Minibinder swaps against a Ruminococcus SMI1/KNR4 family protein

Target, a Ruminococcus SMI1/KNR4 family protein or possibly one domain of it: MREVHNGFFENINVEKLFDEDDEYTFPPFTDEELEETEKAIGWKLPKSYIALLKIRNGGSINYNEFEDCWLSVIYGVSSGEGLADMYDNWINEWQYPNIGIPFGETQSAGHDMYFMDFGSVDENGEPRIVLVDNELDNSVTFVANNLEEFLTMIYNHEEV

Starting design, an 83-residue minibinder: MLSKKEKHKILRDFNKFLRQYSPKEAIRFNDVFEEVLMGEIGDGLENLDDLEEALLEYVGGDDEKMREVFKEFLSKLKKKYAQ

A model of the two together, with the target as the first chain:
Amino acid sequence: MREVHNGFFENINVEKLFDEDDEYTFPPFTDEELEETEKAIGWKLPKSYIALLKIRNGGSINYNEFEDCWLSVIYGVSSGEGLADMYDNWINEWQYPNIGIPFGETQSAGHDMYFMDFGSVDENGEPRIVLVDNELDNSVTFVANNLEEFLTMIYNHEEV
Amino acid sequence: MLSKKEKHKILRDFNKFLRQYSPKEAIRFNDVFEEVLMGEIGDGLENLDDLEEALLEYVGGDDEKMREVFKEFLSKLKKKYAQ
């Protein structure tokens, strides 16, 4: 059986990325909730995303520390209003491309979205991170090689 | 003055409020809201009453739906922050 936990986010304090006590953070998810989410969206969450959500199950970016960050919200796993609900909204209502997981809202109210793009997956099973611009014919712009790199860039105040 | 953090939290709240509208409507309303709040006009805003006034002035009289959307949102937001 493959190890679920590994060395993700050892070089940054990912909790610092998020606001305390916000409505986008859910209680710790169960294995059943994860399975239900993956079934609903048709994608397996990469190990980095699972590792992140076990530390903090969704949240809003802490704009006290990261005031220029385009990322606004990372979705958590929940049987309620979580990743699965938001996936349905963005793919089916907004007609975003079904290339992977729309995991991150921006400040744009749906003009663009951060996706895990499973069209490019590294040797460890980690999809690249892209920004998809719904207003520009769903054009795809490369952002980072994987989620850990993406969050590390934000933590280091790099443009994403 | 409204701080950069306060503006981002207001914008995040507005984005959530917009989920009740169609994608086309949400984009249209947010284009104006973000331009006012996060642009040069926003640099001088001190409170939510100033924000509402700036939004309604920017829209003018031509878009009654957008004016209603902004009024409804700001009414809810003021109650949330007790302003």
């Amino acid at each position: 059986m493959r190890e679920v936990h590994n060395g993700f986010f050892e070089n940054i304090n990912v909790e610092k990325l998020f606001d305390e006590d916000d409505e986008y953070t859910f209680p710790p998810f169960t294995d059943e909730e994860l399975e239900e989410t993956e079934k609903a969206i048709g994608w397996k969450l990469p190990k980095s995303y699972i590792a992140l959500l076990k530390i903090r199950n969704g949240g809003s970016i802490n704009y006290n520390e990261f005031e220029d960050c385009w990322l606004s919200v990372i979705y958590g796993v929940s049987s309620g209003e979580g990743l699965a609900d938001m996936y349905d909204n963005w793919i089916n209502e907004w007609q975003y491309p079904n290339i992977g997981i729309p995991f991150g809202e921006t400040q744009s109210a749906g003009h663009d979205m951060y996706f895990m793009d499973f069209g490019s997956v590294d040797e460890n099973g980690e999809p690249r991170i892209v920004l998809v611009d719904n207003e520009l014919d769903n054009s795809v712009t490369f952002v980072a090689n994987n989620l850990e790199e993406f969050l590390t860039m934000i933590y280091n105040h790099e443009e994403v | 003055m409204l701080s950069k953090k306060e503006k981002h939290k207001i914008l995040r709240d507005f984005n959530k409020f917009l989920r009740q509208y169609s994608p086309k409507e949400a984009i249209r309303f947010n284009d104006v809201f973000e331009e006012v709040l996060m642009g040069e006009i926003g640099d001088g805003l001190e409170n939510l009453d100033d924000l509402e006034e700036a939004l309604l002035e920017y829209v003018g009289g031509d878009d009654e739906k957008m004016r209603e959307v902004f009024k409804e949102f700001l009414s809810k937001l003021k109650k949330k922050y007790a302003q």

The site on the target consisted largely of loops, including acidic residues (Asp19, Glu23, Glu67, Asp68), Tyr63 and the stretch from Gln107 to His111. Beside these lay Glu105 on a strand and Trp90 and Trp94 in a helical region. The binder faced them with its first helix, rich in lysine and arginine, and the beginning of its second.

All structures and outcomes here came from computation, and no affinity was measured. Each mutant was compared with the parent, meaning the best design up to that point.

Mutant 1. H8N+N30F ranked higher than the starting design. In the binder's first helix, Asn8 kept the contact with target Tyr63 and the hydrogen bond to the Glu67 backbone that histidine had made, but gave up a hydrogen bond to Gln107. In the second helix, Asn30 had touched only target Ala109, whereas Phe30 lay across Ser108, Ala109 and His111. Binder Asn15 also gained a hydrogen bond to the target's Gln107 backbone, while binder Ile27 left target Glu135. The ring's wider coverage may have helped, but this mutant alone could not separate the swaps. Both were carried forward.

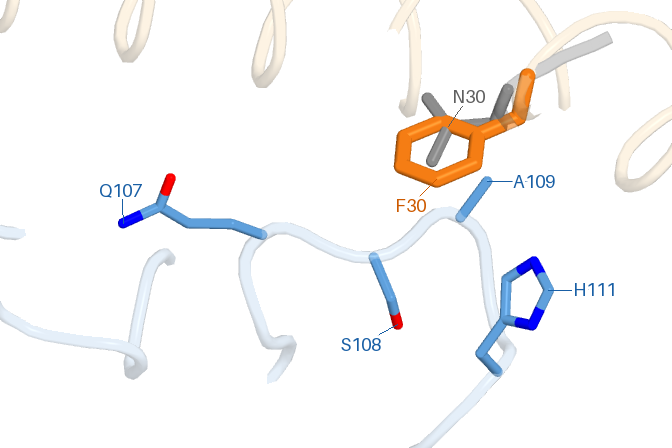
The N30F swap beside target Gln107, Ser108, Ala109 and His111, with the old side chain in gray, the new one in orange and target residues in blue. Only one of the repeated predictions is pictured each time, with dashes for its possible hydrogen bonds; the text counts only contacts that most of the models share.

Mutant 2. With A26Q, the modelled interface improved. Both side chains at this second-helix position rested against target Trp94, and the longer glutamine may have covered more of the indole ring. Nearby, binder Arg19 traded its contact with target Met86 for one with Trp90 and gained a hydrogen bond to the Ala109 backbone, so part of the benefit may have been indirect. This mutant became the parent.

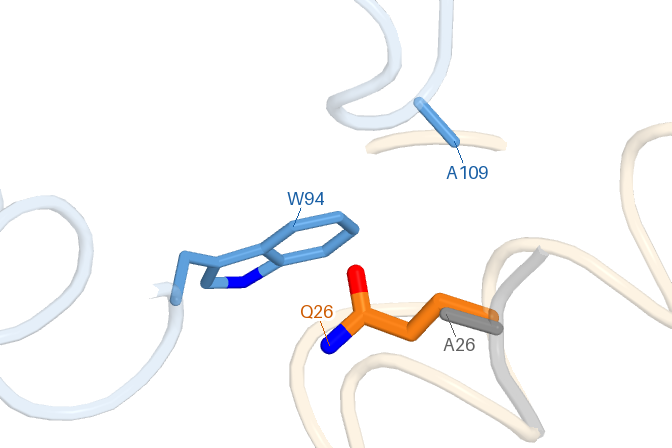
The A26Q swap with target Trp94 and Ala109.

Mutant 3. F30N was disfavored by the calculation. In the current parent, Phe30 reached target Gln107, Ser108, Ala109 and His111, and restoring asparagine left only the Ala109 contact. This reversal isolated one of the first two swaps and supported the idea that the ring contributed by covering the loop. Phe30 was kept.

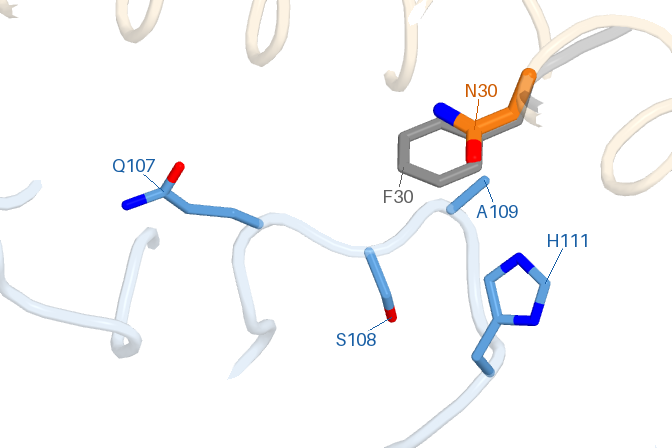
The F30N swap with target Gln107, Ser108, Ala109 and His111.

Mutant 4. F30M ranked far below the parent. Methionine likewise touched only target Ala109. Hydrogen bonds around it disappeared too: binder Asn15 to the target's Gln107 backbone, Arg19 to the Ala109 backbone, and Asp31 to His111. Hydrophobicity alone seemed insufficient here, perhaps because a flexible chain supported the loop less well than a flat ring.

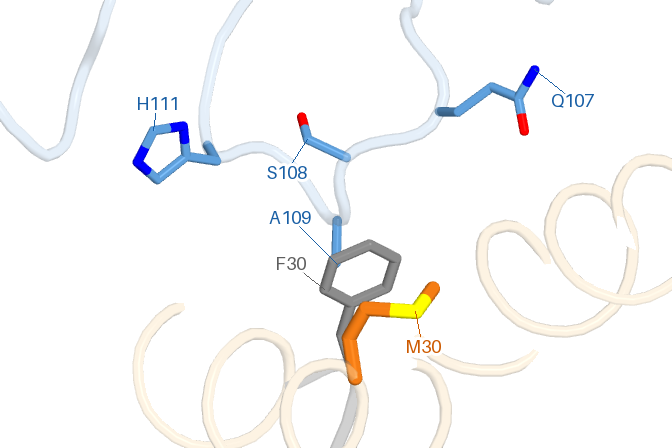
The F30M swap with target Gln107, Ser108, Ala109 and His111.

Mutant 5. K16L was predicted to destabilize the complex considerably. Lys16, in the binder's first helix, had formed a salt bridge with target Glu23. Leucine touched Glu23 and Tyr24 but could not pair with the charge. Binder Lys9, Arg12 and Asn15 also lost hydrogen bonds to target Asn64, the Ser72 backbone and the Gln107 backbone, respectively. The added nonpolar contact was apparently a poor exchange for an ion pair on this acidic surface.

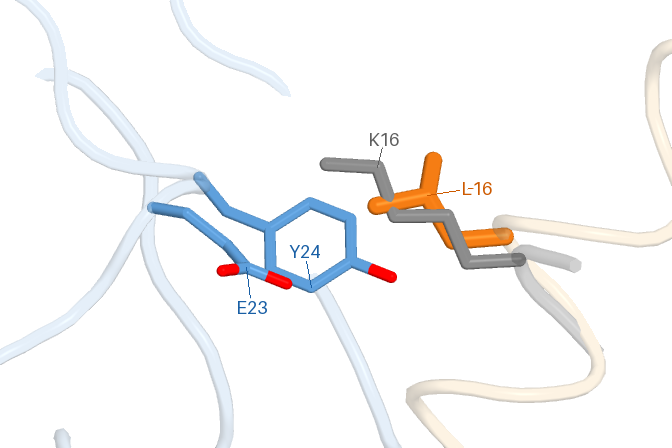
The K16L swap with target Glu23 and Tyr24.

Mutant 6. The double mutant K5R+R19Y was less likely to bind, by the model. Both positions lay in the binder's first helix. Lys5 had rested on target Tyr63 and Asn64, while Arg5 hydrogen-bonded to Asn64 and left Tyr63. Arg19 had combined a salt bridge to target Glu105, contact with Trp90 and a hydrogen bond to the Ala109 backbone. Tyr19 instead touched Met86 and made a hydrogen bond to Glu105. Loss of the salt bridge was a plausible cause, though neither swap was tried alone.

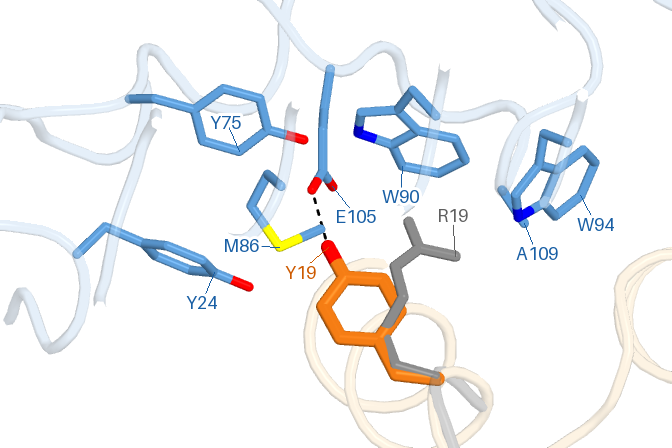
The R19Y swap among target residues including Met86, Trp90, Glu105 and Ala109.

Mutant 7. The modelled interface deteriorated sharply with P23M. Methionine touched the same target residues as proline, Glu93 and Trp94, so the local contacts did not explain the drop. Elsewhere, binder Lys4 lost its contact with target Glu67, and binder Asn15 and Arg19 lost their hydrogen bonds to the target backbone. Proline often suits the start of a helix, and its rigidity may have helped to set the angle of the binder's second helix.

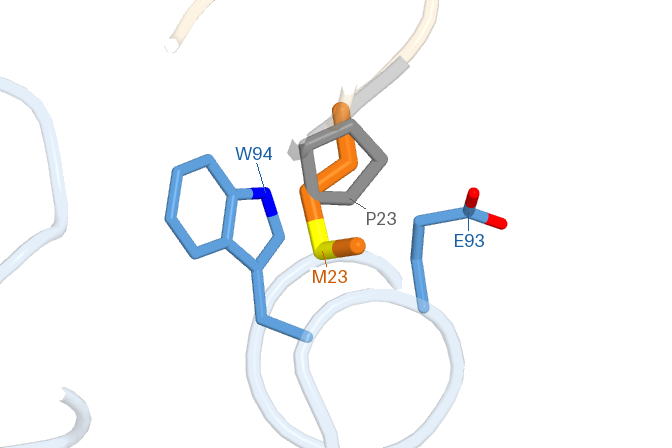
The P23M swap with target Glu93 and Trp94.

Mutant 8. D31N left the ranking essentially unchanged. Aspartate and asparagine at this second-helix position both hydrogen-bonded to target His111, suggesting that the contact did not need a negative charge. The parent stayed as it was, with Asp31.

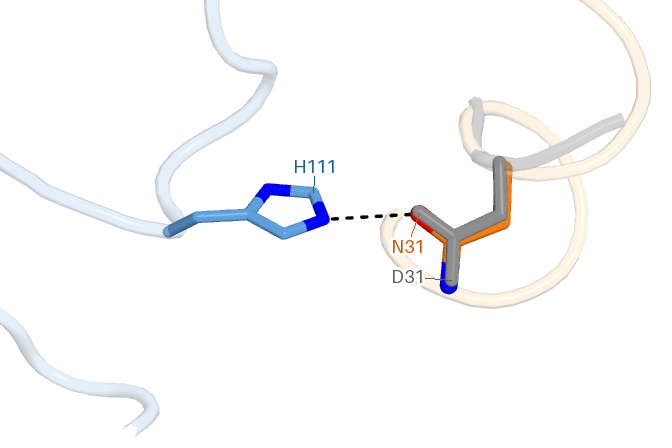
The D31N swap with target His111.

Mutant 9. The calculation strongly disfavored N8Y. Tyrosine lay against target Tyr63 and Gln107 but lacked asparagine's hydrogen bond to the Glu67 backbone. Binder Lys5 and Phe30 lost their contacts with target Tyr63 and Gln107, respectively, and binder Arg12 lost its hydrogen bond to the Ser72 backbone. The larger ring may have crowded the first helix away from its partners.

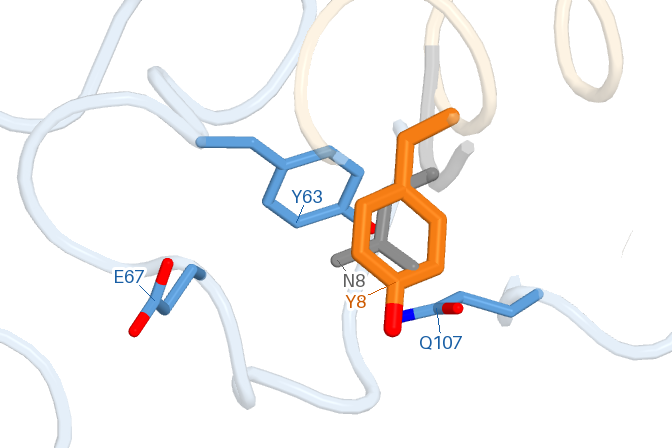
The N8Y swap with target Tyr63, Glu67 and Gln107.

Mutant 10. N8W also ranked much lower. Tryptophan reached target Trp70 as well as Tyr63 and Gln107, yet the same two hydrogen bonds were lost, from binder position 8 to the Glu67 backbone and from Arg12 to the Ser72 backbone. Histidine and asparagine had both bonded to Glu67, so a compact, well-placed donor seemed to matter more than extra aromatic surface.

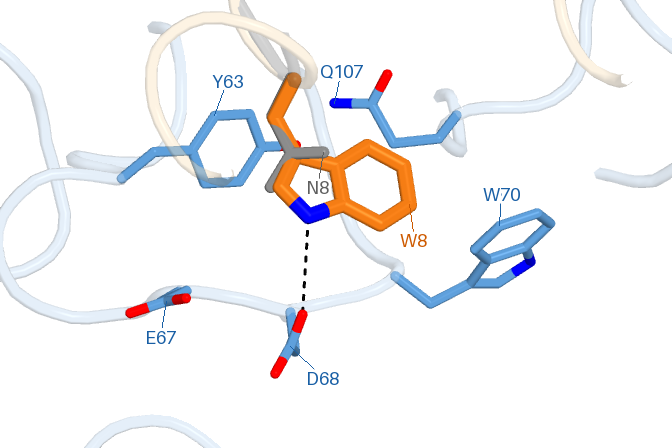
The N8W swap with target Tyr63, Glu67, Asp68, Trp70 and Gln107.

Mutant 11. L11F was predicted to destabilize the complex. Leu11, in the binder's first helix, had only grazed target Gln107, and phenylalanine found no consistent partner on the target. Binder Phe30 lost its own Gln107 contact, so the added bulk may have disturbed how the two helices met this loop.

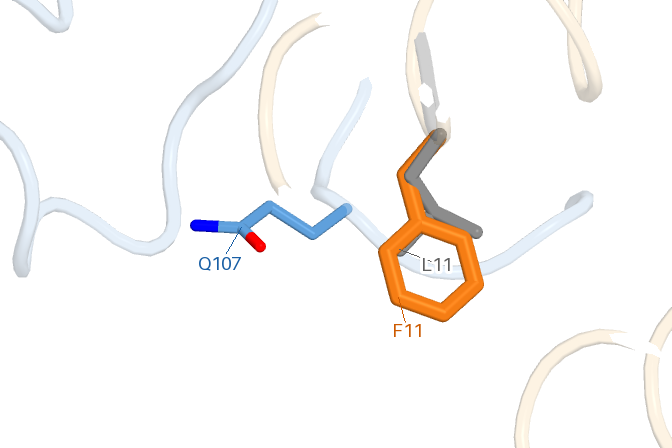
The L11F swap with target Gln107.

Mutant 12. F30Y was favored by the calculation. Tyrosine preserved the ring's contacts with target Ser108, Ala109 and His111 and added a hydrogen bond to the Gln107 backbone. Its hydroxyl, the only chemical difference, probably supplied a polar anchor without sacrificing coverage of the loop. This mutant became the parent.

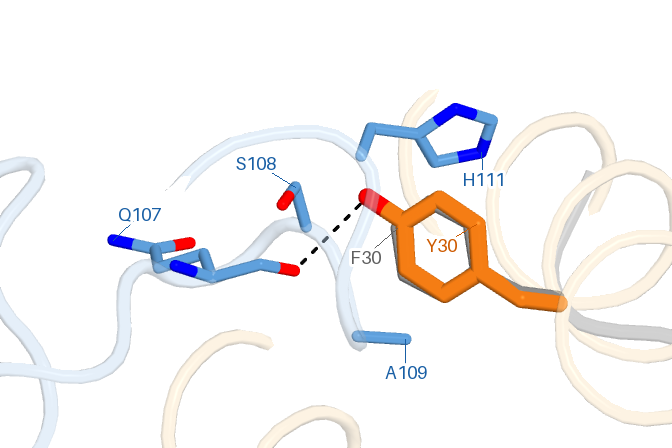
The F30Y swap with target Gln107, Ser108, Ala109 and His111.

Mutant 13. Y30L made binding much less likely, by the model. Leucine still touched target Ser108 and Ala109 but lost both the His111 contact and the hydrogen bond to Gln107. Binder Arg19 and Asp31 lost their hydrogen bonds to target Ala109 and His111, as they had with methionine, and binder Arg12 left target Val73. Of the side chains tried at position 30, only the aromatic ones spanned the loop, which probably explained their advantage.

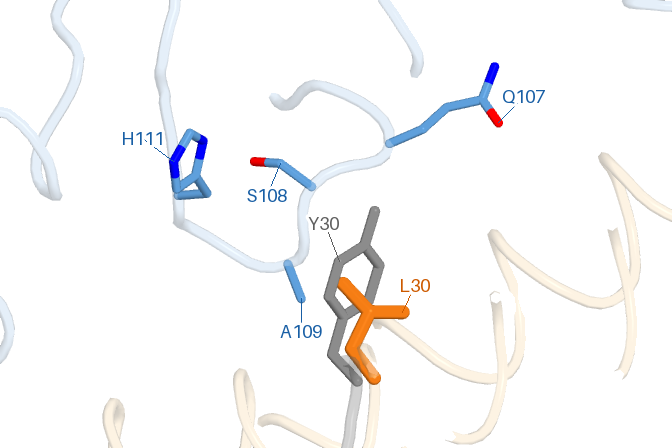
The Y30L swap with target Gln107, Ser108, Ala109 and His111.

Mutant 14. R19Q caused a large deterioration in the modelled interface. Glutamine hydrogen-bonded to target Glu105, but the salt bridge, the Trp90 contact and the bond to the Ala109 backbone were gone. As with tyrosine earlier, a neutral partner for Glu105 seemed unable to replace arginine's combination of charge, reach and hydrogen-bond donors.

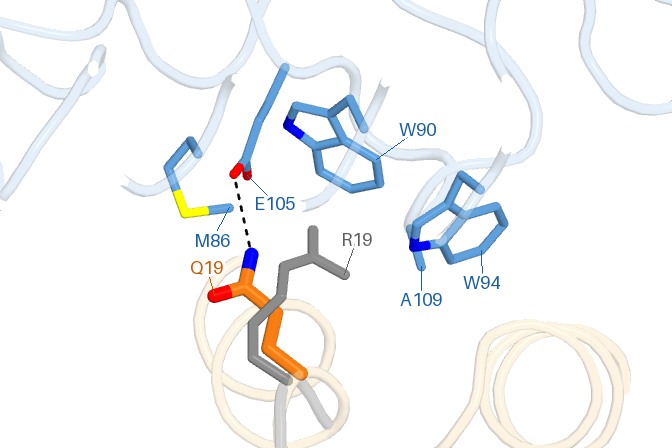
The R19Q swap with target Met86, Trp90, Trp94, Glu105 and Ala109.

Mutant 15. L11P+P23K ranked far lower than the parent. Pro11 lost leucine's marginal contact with target Gln107. Lys23 stayed against target Glu93 and Trp94, bonded to Glu93 through its own backbone and added a hydrogen bond to Asn134. The binder shifted on the target, and although its Arg12, Arg19 and Gln26 gained contacts, its Lys4 lost target Glu67 and the Asp68 salt bridge, and its Lys5 lost Tyr63. Placing proline within one helix and removing it from the start of the other could each have altered the fit, and their effects could not be separated.

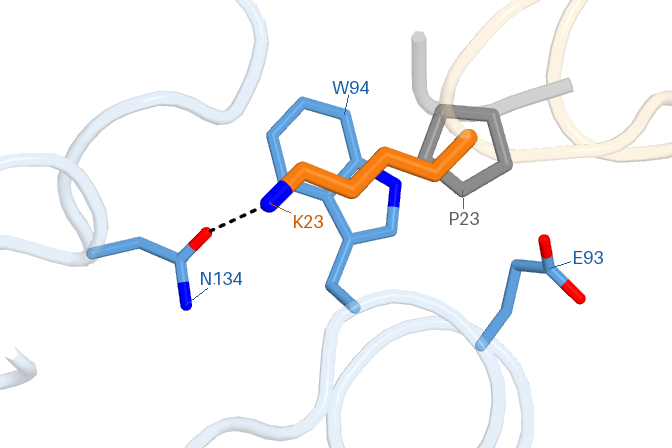
The P23K swap with target Glu93, Trp94 and Asn134.

The best design overall was mutant 12, carrying H8N+A26Q+N30Y relative to the start. It ranked far above the starting design, and its interface was predicted with confidence.

Final sequence: MLSKKEKNKILRDFNKFLRQYSPKEQIRFYDVFEEVLMGEIGDGLENLDDLEEALLEYVGGDDEKMREVFKEFLSKLKKKYAQ

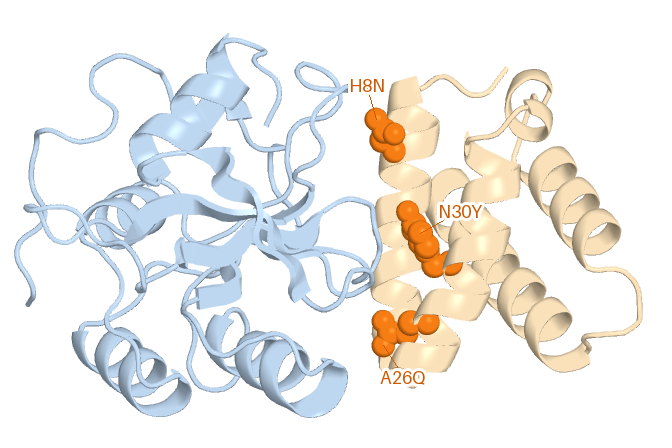
The whole final complex, with the target in pale blue, the binder in pale orange and side chains that differ from the start as orange spheres.

Against this target, the predictions favored a first helix whose positive side chains met the acidic surface. Binder Lys16 paired with target Glu23 and Arg19 with Glu105, and mutants that neutralized either ranked lower. Binder Lys4 and Arg12 paired with target Asp68 and Asp19, though neither was varied. Binder position 8 suited a compact donor, such as asparagine, for the target's Glu67 backbone.

On the second helix, the predictions favored Pro23 and Gln26 against target Trp94, and an aromatic ring at position 30 across the target's Gln107 to His111 loop, preferably tyrosine with its backbone hydrogen bond. Binder position 31 accepted aspartate or asparagine as a partner for target His111. The changes to avoid, by the model, were large rings at binder positions 8 and 11, nonaromatic side chains at 30, replacement of Pro23, and giving up a salt bridge for extra nonpolar contact.